Antibody Fv variants against a Clostridium MarR-family regulator

The target was a MarR-family transcriptional regulator from Clostridium, possibly a single domain of it: MGKNTQCVGRYISMLYRASNCYINKELCKYGIGSGQYIFLLYVFNNNGCNQEEISTVLNIDKGTTARALQKLEKEGYINKEIDKNDRRINHIIITKKGSEIKNIIIKILNSWEKMLYSDFTEKEKKELLKLLEKASLNCHNYKAK

The site was almost entirely helical, with hydrophobic patches set among charged and polar side chains. The starting binder was an antibody Fv: VH: QVQLQESGPGLVKPSETLSLTCTVSGFSFYGQYFHWVRQAPGKGLEWLGVIYDDGTTEYNTPFTSRLTISVDTSKNQFSLKLSSVTAADTAVYYCAREYYWVMNHWGQGTLVTVSS VL: EIVLTQSPDFQSVTPKEKVTITCRASQSVKLFLHWYQQKPDQSPKLLIKHASVLNSGIPSRFSGSGSGTDFTLTINSLEAEDAATYYCQQAFKYPYTFGQGTKLEIK

Predicted structure:
């Protein structure tokens, strides 16, 4: 155990990899995985949003955002529509297929969280959520110039 | 599509408890936060508090002793109770949904009048 | 608590003119600053999120800029339907707070 340092980054990295492994396994038969599901949920909850909005709000670089949306479009979960007044803007529209997979994604996420919290008290669960949100606000747009 | 609708009595007597319900449709509660905001007649907007989908709450400081926000995920509802009301609590009460730090969907609001 | 101060409180403007509304935070809110429009007897309507991102369905004559403590909402070529009260709101730290509002009237 790293006795010289207690690095939060170690545990964040381990949790990220564990969640990705679980989510990839559960979603692979739907043609998507950990690289796409959060974008699909965002579009479902903000139907008609533009691509730049997704990158900014999720704090994910434009290239990664574009590739994830391209895969979601190829799999039939979203459509891209060019803005009528500004051709530089793509509006991202959820499809019926995309709406239908949302509940599957949420069930998978709930199962992961149930496993994560298996020996937590309700107090510990609530406090962890508050602290993770606080940390996320502090580092949002870290890559912004 | 997400929609929010406030419901509850429009008239409350002084010293009693104001009780409102917000019904949310068009989604599951997972990963989303729900707020209460009020606006006294002719005045600005005042944030009251938030509830997370797991029942975790944060309240604005002046209201910590009087305000309770709760959630019933089985009914897709969250509620507000404000005890010991006075005329100063007369306002339009709004519920709102937050996703990624933005209150992007609001109910239409309901006027609550505190009067004898 | 983070105090948001808007300027001006009121402005009477001619259609087609450019309107600028400012919001100053008492401490940095980074980019967690949003703008709302509210017409009489209506709920607030989100215009700009995260300082500069135009909300879906909002006309392009609206724009936002700024970061940290100083933010601006701009309406290019004002239209009559833009007569409303405008609020900034921060979401960096609880309690969430709103500016006092800016009322725009059309001459």

Residues are numbered sequentially along each chain. All structures and binding effects here were predicted by computation, and none was measured.

1. The first design combined heavy Y99E, light K30S and light K49N. Heavy Y99 had rested against target Y42 and N45, light K30 had hydrogen-bonded to the target N138 backbone, and light K49 had formed a salt bridge with target E53. Predicted binding was sharply down, and the starting design stayed. No reliable pose emerged, perhaps because three separate contacts were disturbed at once.

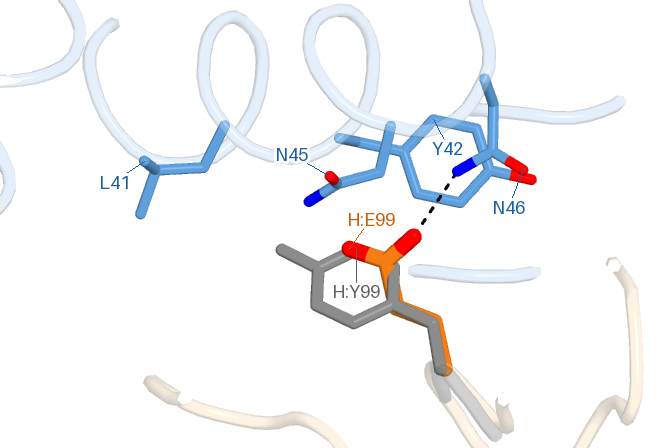
Heavy Y99E, with the old side chain gray, the new one orange, and target L41, Y42, N45 and N46 blue. Throughout, dashed lines are the polar contacts of just the one model drawn; the text follows the consensus of the predictions, so the two can differ.

2. Light V53I lengthened a valine lying against target E53 and T56. With this substitution, predicted affinity rose, and it was carried forward. Isoleucine touched the same residues, so its extra carbon probably just improved the fit.

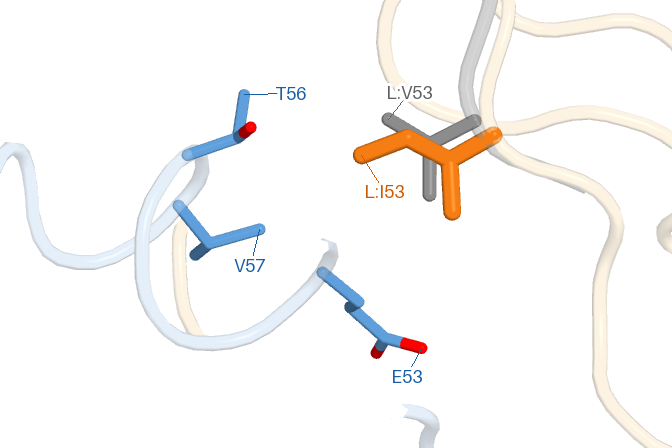
Light V53I beside target E53, T56 and V57.

3. Heavy G26L, heavy Y52V and light F32W came together. The glycine had grazed target F44, the tyrosine had touched target L129 and hydrogen-bonded to E133, and the phenylalanine had covered target L137 and H140. Affinity was expected to decrease greatly, and all three were dropped. The complex could not be modelled with confidence, leaving the cause unresolved.

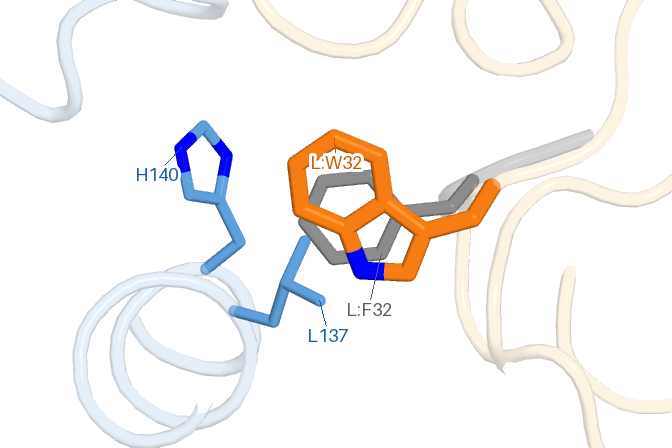
Light F32W beside target L137 and H140.

4. Heavy Y33I replaced a tyrosine that leaned on target E133. The calculations indicated that it strongly disfavored complex formation, and it was discarded. There was no dependable pose, but a branched hydrocarbon plausibly made a poor neighbor for the carboxylate.

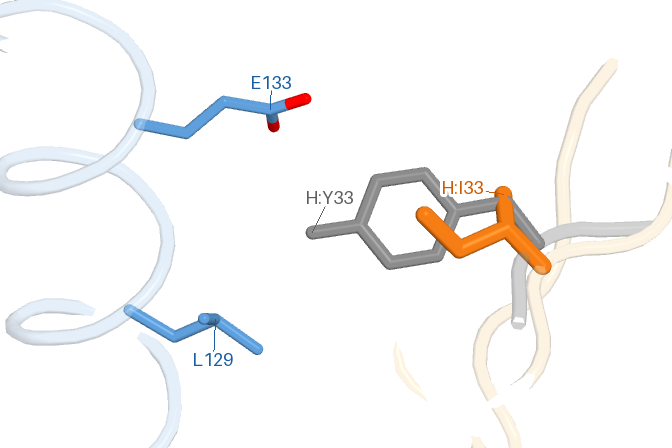
Heavy Y33I overlaid on the earlier design's pose, with target L129 and E133.

5. Light I53K put a charge where isoleucine had met target E53 and T56. The prediction was for much weaker binding, so isoleucine stayed. The binder found no convincing placement despite the nearby glutamate, which suggested that this spot preferred nonpolar packing to a long, charged side chain.

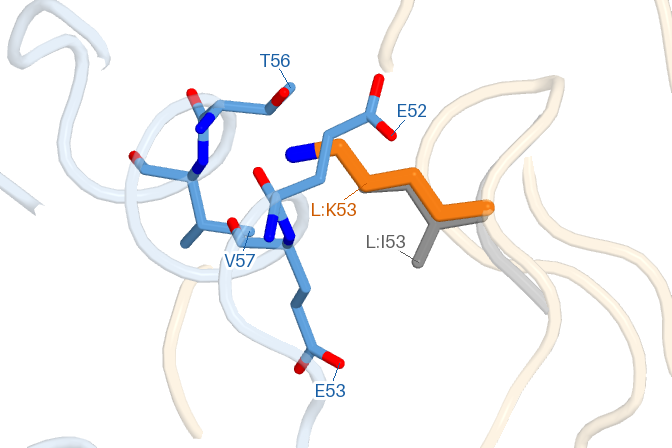
Light I53K overlaid on the earlier design's pose, with target E52, E53, T56 and V57.

6. This design carried heavy Y30F, light F32Y and light I53L. Heavy Y30 had lain across target I106, L109, N110 and E113, hydrogen-bonding to the last. Light F32 had touched target L137 and H140, and light I53 target E53 and T56. Predicted affinity held about steady, and nothing was kept. Heavy F30 lost target E113 and light L53 lost target E53, while light Y32 added hydrogen bonds to target H140 and the L137 backbone. Gains and losses may have cancelled.

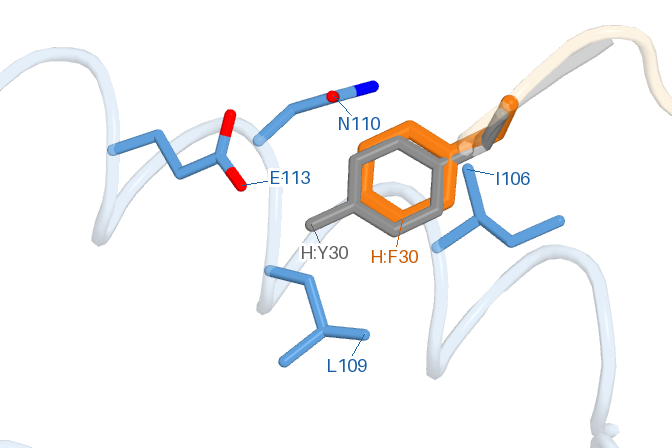
Heavy Y30F beside target I106, L109, N110 and E113.

7. Heavy R97H replaced an arginine hydrogen-bonded to the target N45 backbone. A large decrease in affinity was predicted, and arginine was retained. The shorter histidine only brushed that target residue. Lost reach may have contributed, though the arginine could also have supported the shape of CDR-H3.

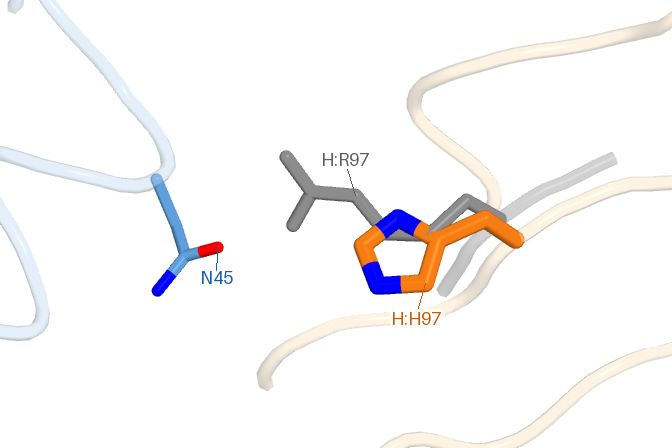
Heavy R97H beside target N45.

8. Heavy Y30Q, Y33V and N104D changed residues that had contacted, respectively, the target helix from I106 to E113, target E133 and, by a hydrogen bond, target N46. In the calculations this set strongly disfavored the complex, and it was dropped. No trustworthy pose remained. Valine at heavy 33 resembled the isoleucine of design 4, but its share of the loss could not be separated.

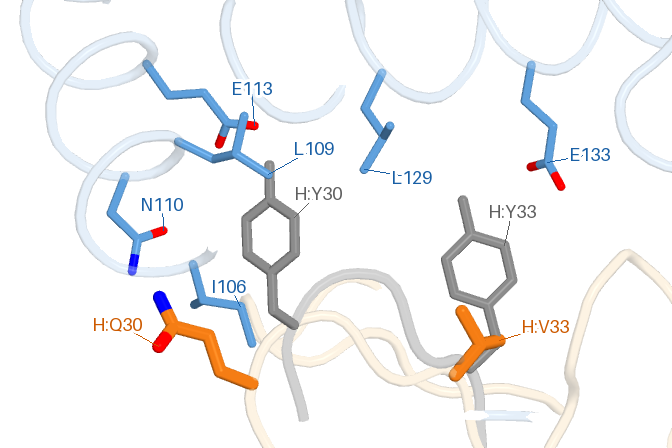
Heavy Y30Q and Y33V overlaid on the earlier design's pose, with target I106, L109, N110, E113, L129 and E133.

9. Light L31I moved the branch point of a side chain touching target N141. Predicted binding was up, making this the best design so far. Isoleucine now met target H140 and Y142, and new hydrogen bonds joined heavy Y99 to target N45 and light K30 to the target L137 backbone. Heavy Y33 and W101 eased away from target E133 and H140, respectively, so the interface had probably resettled. Heavy R97 also lost its bond to target N45, so that bond alone hardly explained design 7.

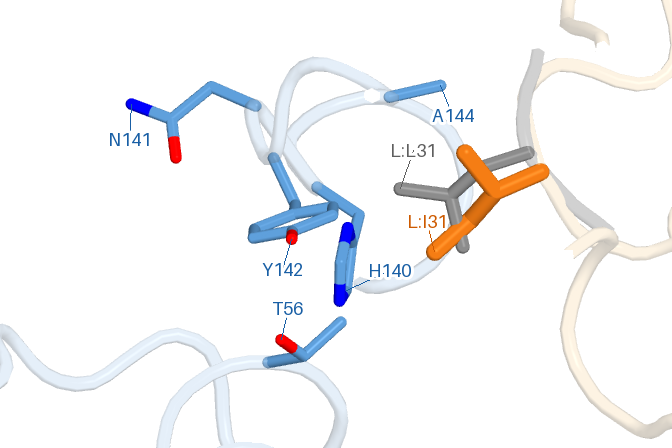
Light L31I beside target H140, N141 and Y142.

10. Light I31E, F32I and F92M altered one cluster. The isoleucine had touched target H140 and Y142, both phenylalanines had met target L137, and light F32 had also reached target H140. With these aboard, modelled affinity hardly moved, and the best design so far stood. Light E31 hydrogen-bonded to target H140 and N141, while light I32 and M92 preserved the rings' contacts. This patch apparently accepted aliphatic side chains as well as aromatic ones.

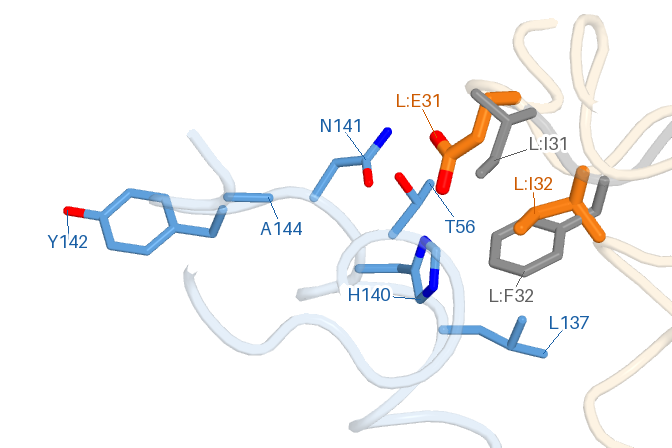
Light I31E and F32I beside target L137, H140, N141 and Y142.

11. Heavy E98K, heavy W101L and light F92W were made together. The glutamate had sat near the like charge of target E133, the tryptophan had hydrogen-bonded to that residue, and both aromatics had touched target L137. Affinity was expected to fall steeply, and none was kept. No credible pose resulted. Any relief of repulsion may have been outweighed by the lost indole or by crowding.

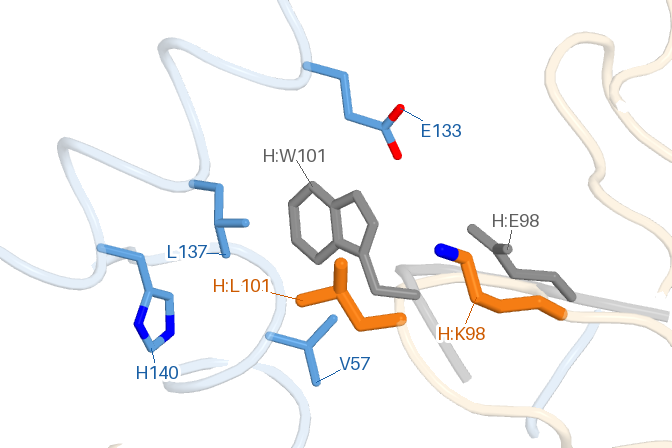
Heavy W101L and E98K beside target V57, E133, L137 and H140.

12. Heavy Y30H, heavy Y99V and light I53P replaced, respectively, the residues covering the target helix from I106 to E113, target Y42 and N45, and target E53 and T56. The calculations indicated that they greatly disfavored binding, and they were discarded. The binder's placement became uncertain. Smaller side chains could have lost packing, and proline could have distorted CDR-L2.

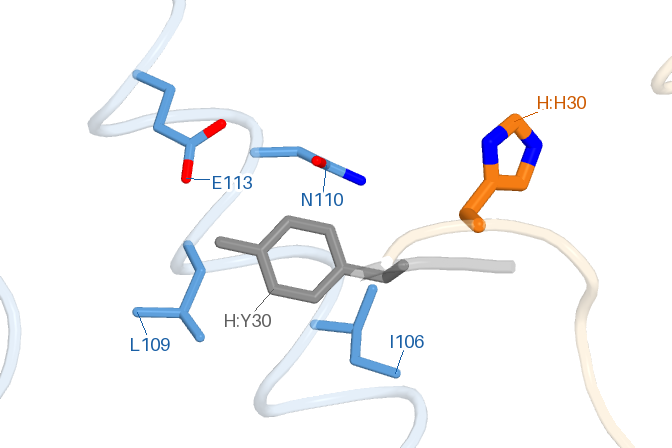
Heavy Y30H overlaid on the earlier design's pose, with target I106, L109, N110 and E113.

13. Heavy Y33R, Y52W and D54N came next. Heavy Y33 had by now only skimmed target L129 and E133, heavy Y52 had touched target L129 and hydrogen-bonded to E133, and heavy D54 had grazed target K126 and L129. The prediction was for stronger binding, and all three were carried forward. Heavy R33 formed a salt bridge with target E133, heavy W52 kept the leucine contact without the hydrogen bond, and heavy N54 remained peripheral. Target E133 also gained contact with light Y94 and no longer lay close to heavy E98. Better charge pairing was a likely reason, although no substitution was tested alone.

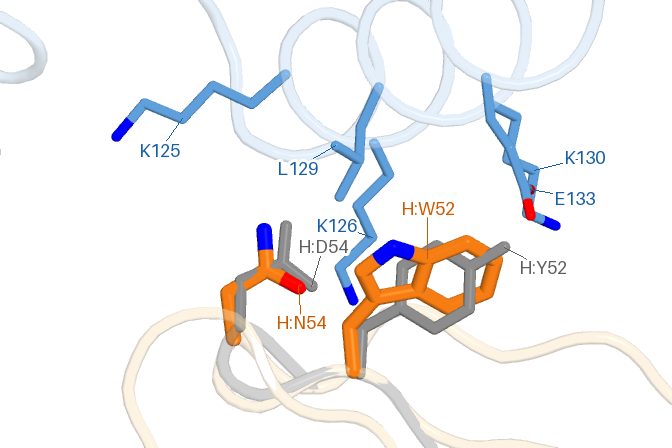
Heavy Y52W and D54N beside target K126, L129, K130 and E133.

14. This design combined heavy Y30T, heavy W101G and light I53V. The tyrosine had covered target I106, L109 and N110 and hydrogen-bonded to E113, the tryptophan had engaged target E133 and L137, and the isoleucine had met target E53 and T56. With these substitutions, predicted affinity fell, and they were dropped. Threonine reached only target I106, glycine made no lasting contact, and valine kept both neighbors. Lost aromatic surface probably added to the cost of reversing design 2.

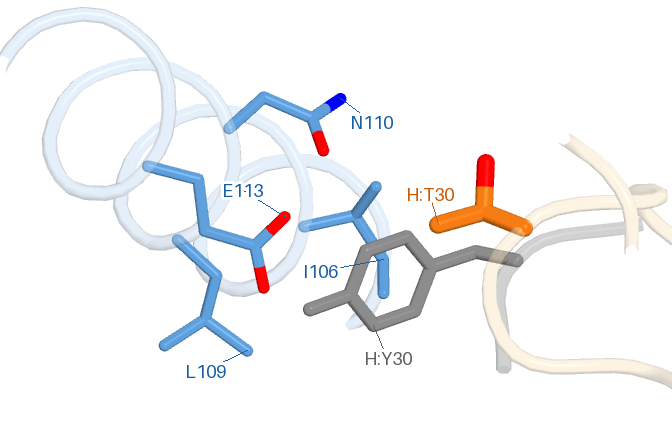
Heavy Y30T beside target I106, L109, N110 and E113.

15. Heavy E58Q neutralized a glutamate salt-bridged to target K130. Affinity was expected to stay roughly where it was, and glutamate remained. Glutamine scarcely reached the lysine, suggesting that the bridge contributed little, as is common where water competes for the charges.

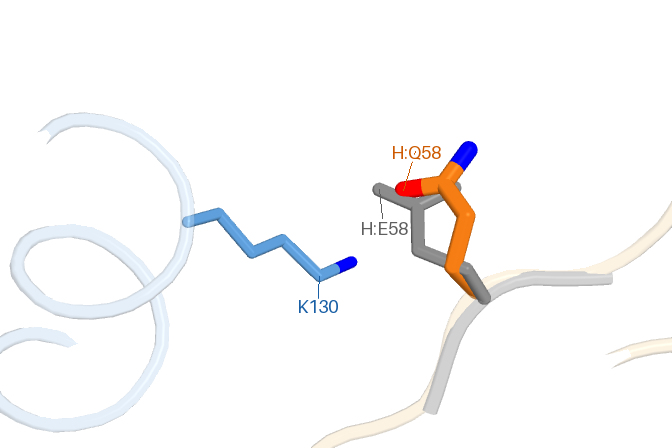
Heavy E58Q beside target K130.

16. Heavy Y99R, light I31D and light F32R introduced three charges. The tyrosine had lain against target Y42 and N45, hydrogen-bonding to N45 and the L41 backbone. Both light residues had touched target H140, and the phenylalanine also target L137. The calculations indicated that the set strongly disfavored complex formation, and it was not kept. No well-defined pose was found, possibly because burying charges at these packed positions cost too much.

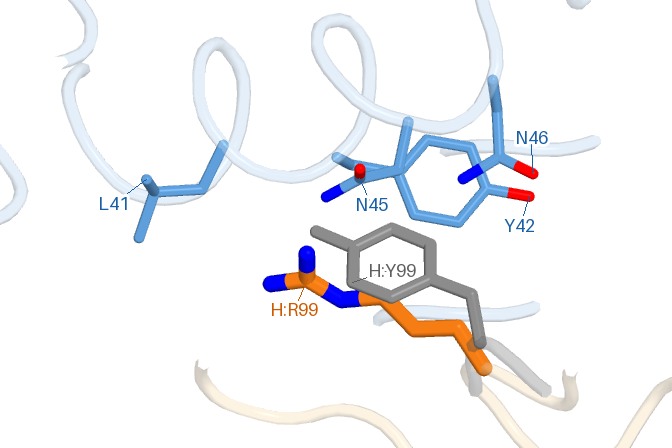
Heavy Y99R beside target L41, Y42, N45 and N46.

Design 13 was the best overall and was predicted to bind far better than the start. It carried heavy Y33R, Y52W and D54N with light L31I and V53I: VH: QVQLQESGPGLVKPSETLSLTCTVSGFSFYGQRFHWVRQAPGKGLEWLGVIWDNGTTEYNTPFTSRLTISVDTSKNQFSLKLSSVTAADTAVYYCAREYYWVMNHWGQGTLVTVSS VL: EIVLTQSPDFQSVTPKEKVTITCRASQSVKIFLHWYQQKPDQSPKLLIKHASILNSGIPSRFSGSGSGTDFTLTINSLEAEDAATYYCQQAFKYPYTFGQGTKLEIK

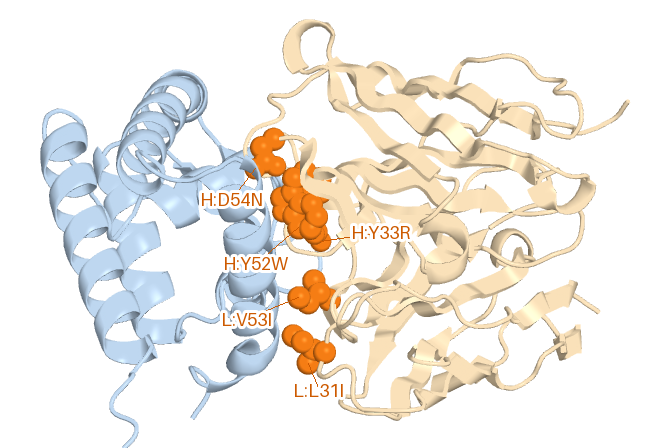
The final complex, with the target pale blue, the binder pale orange, and side chains that differ from the start as orange spheres.

The predictions favored a binder that laid large aromatics across the helices: heavy Y30 on target I106 and L109, heavy W52 on target L129, heavy Y99 and the unvaried Y100 around target Y42, and heavy W101 on target E133 and L137. Support for these came from contacts and combined substitutions, as did that for arginine at heavy 33 opposite target E133. Single substitutions favored isoleucine at light 31 and 53 and arginine at heavy 97.

There was predicted latitude at heavy 58 and, in combinations, for phenylalanine at heavy 30, glutamate at light 31, tyrosine or isoleucine at light 32, and methionine at light 92. The predictions argued against branched aliphatics at heavy 33, lysine at light 53, histidine at heavy 97, and combinations that replaced the heavy-chain aromatics with much smaller residues or put a charge at heavy 99.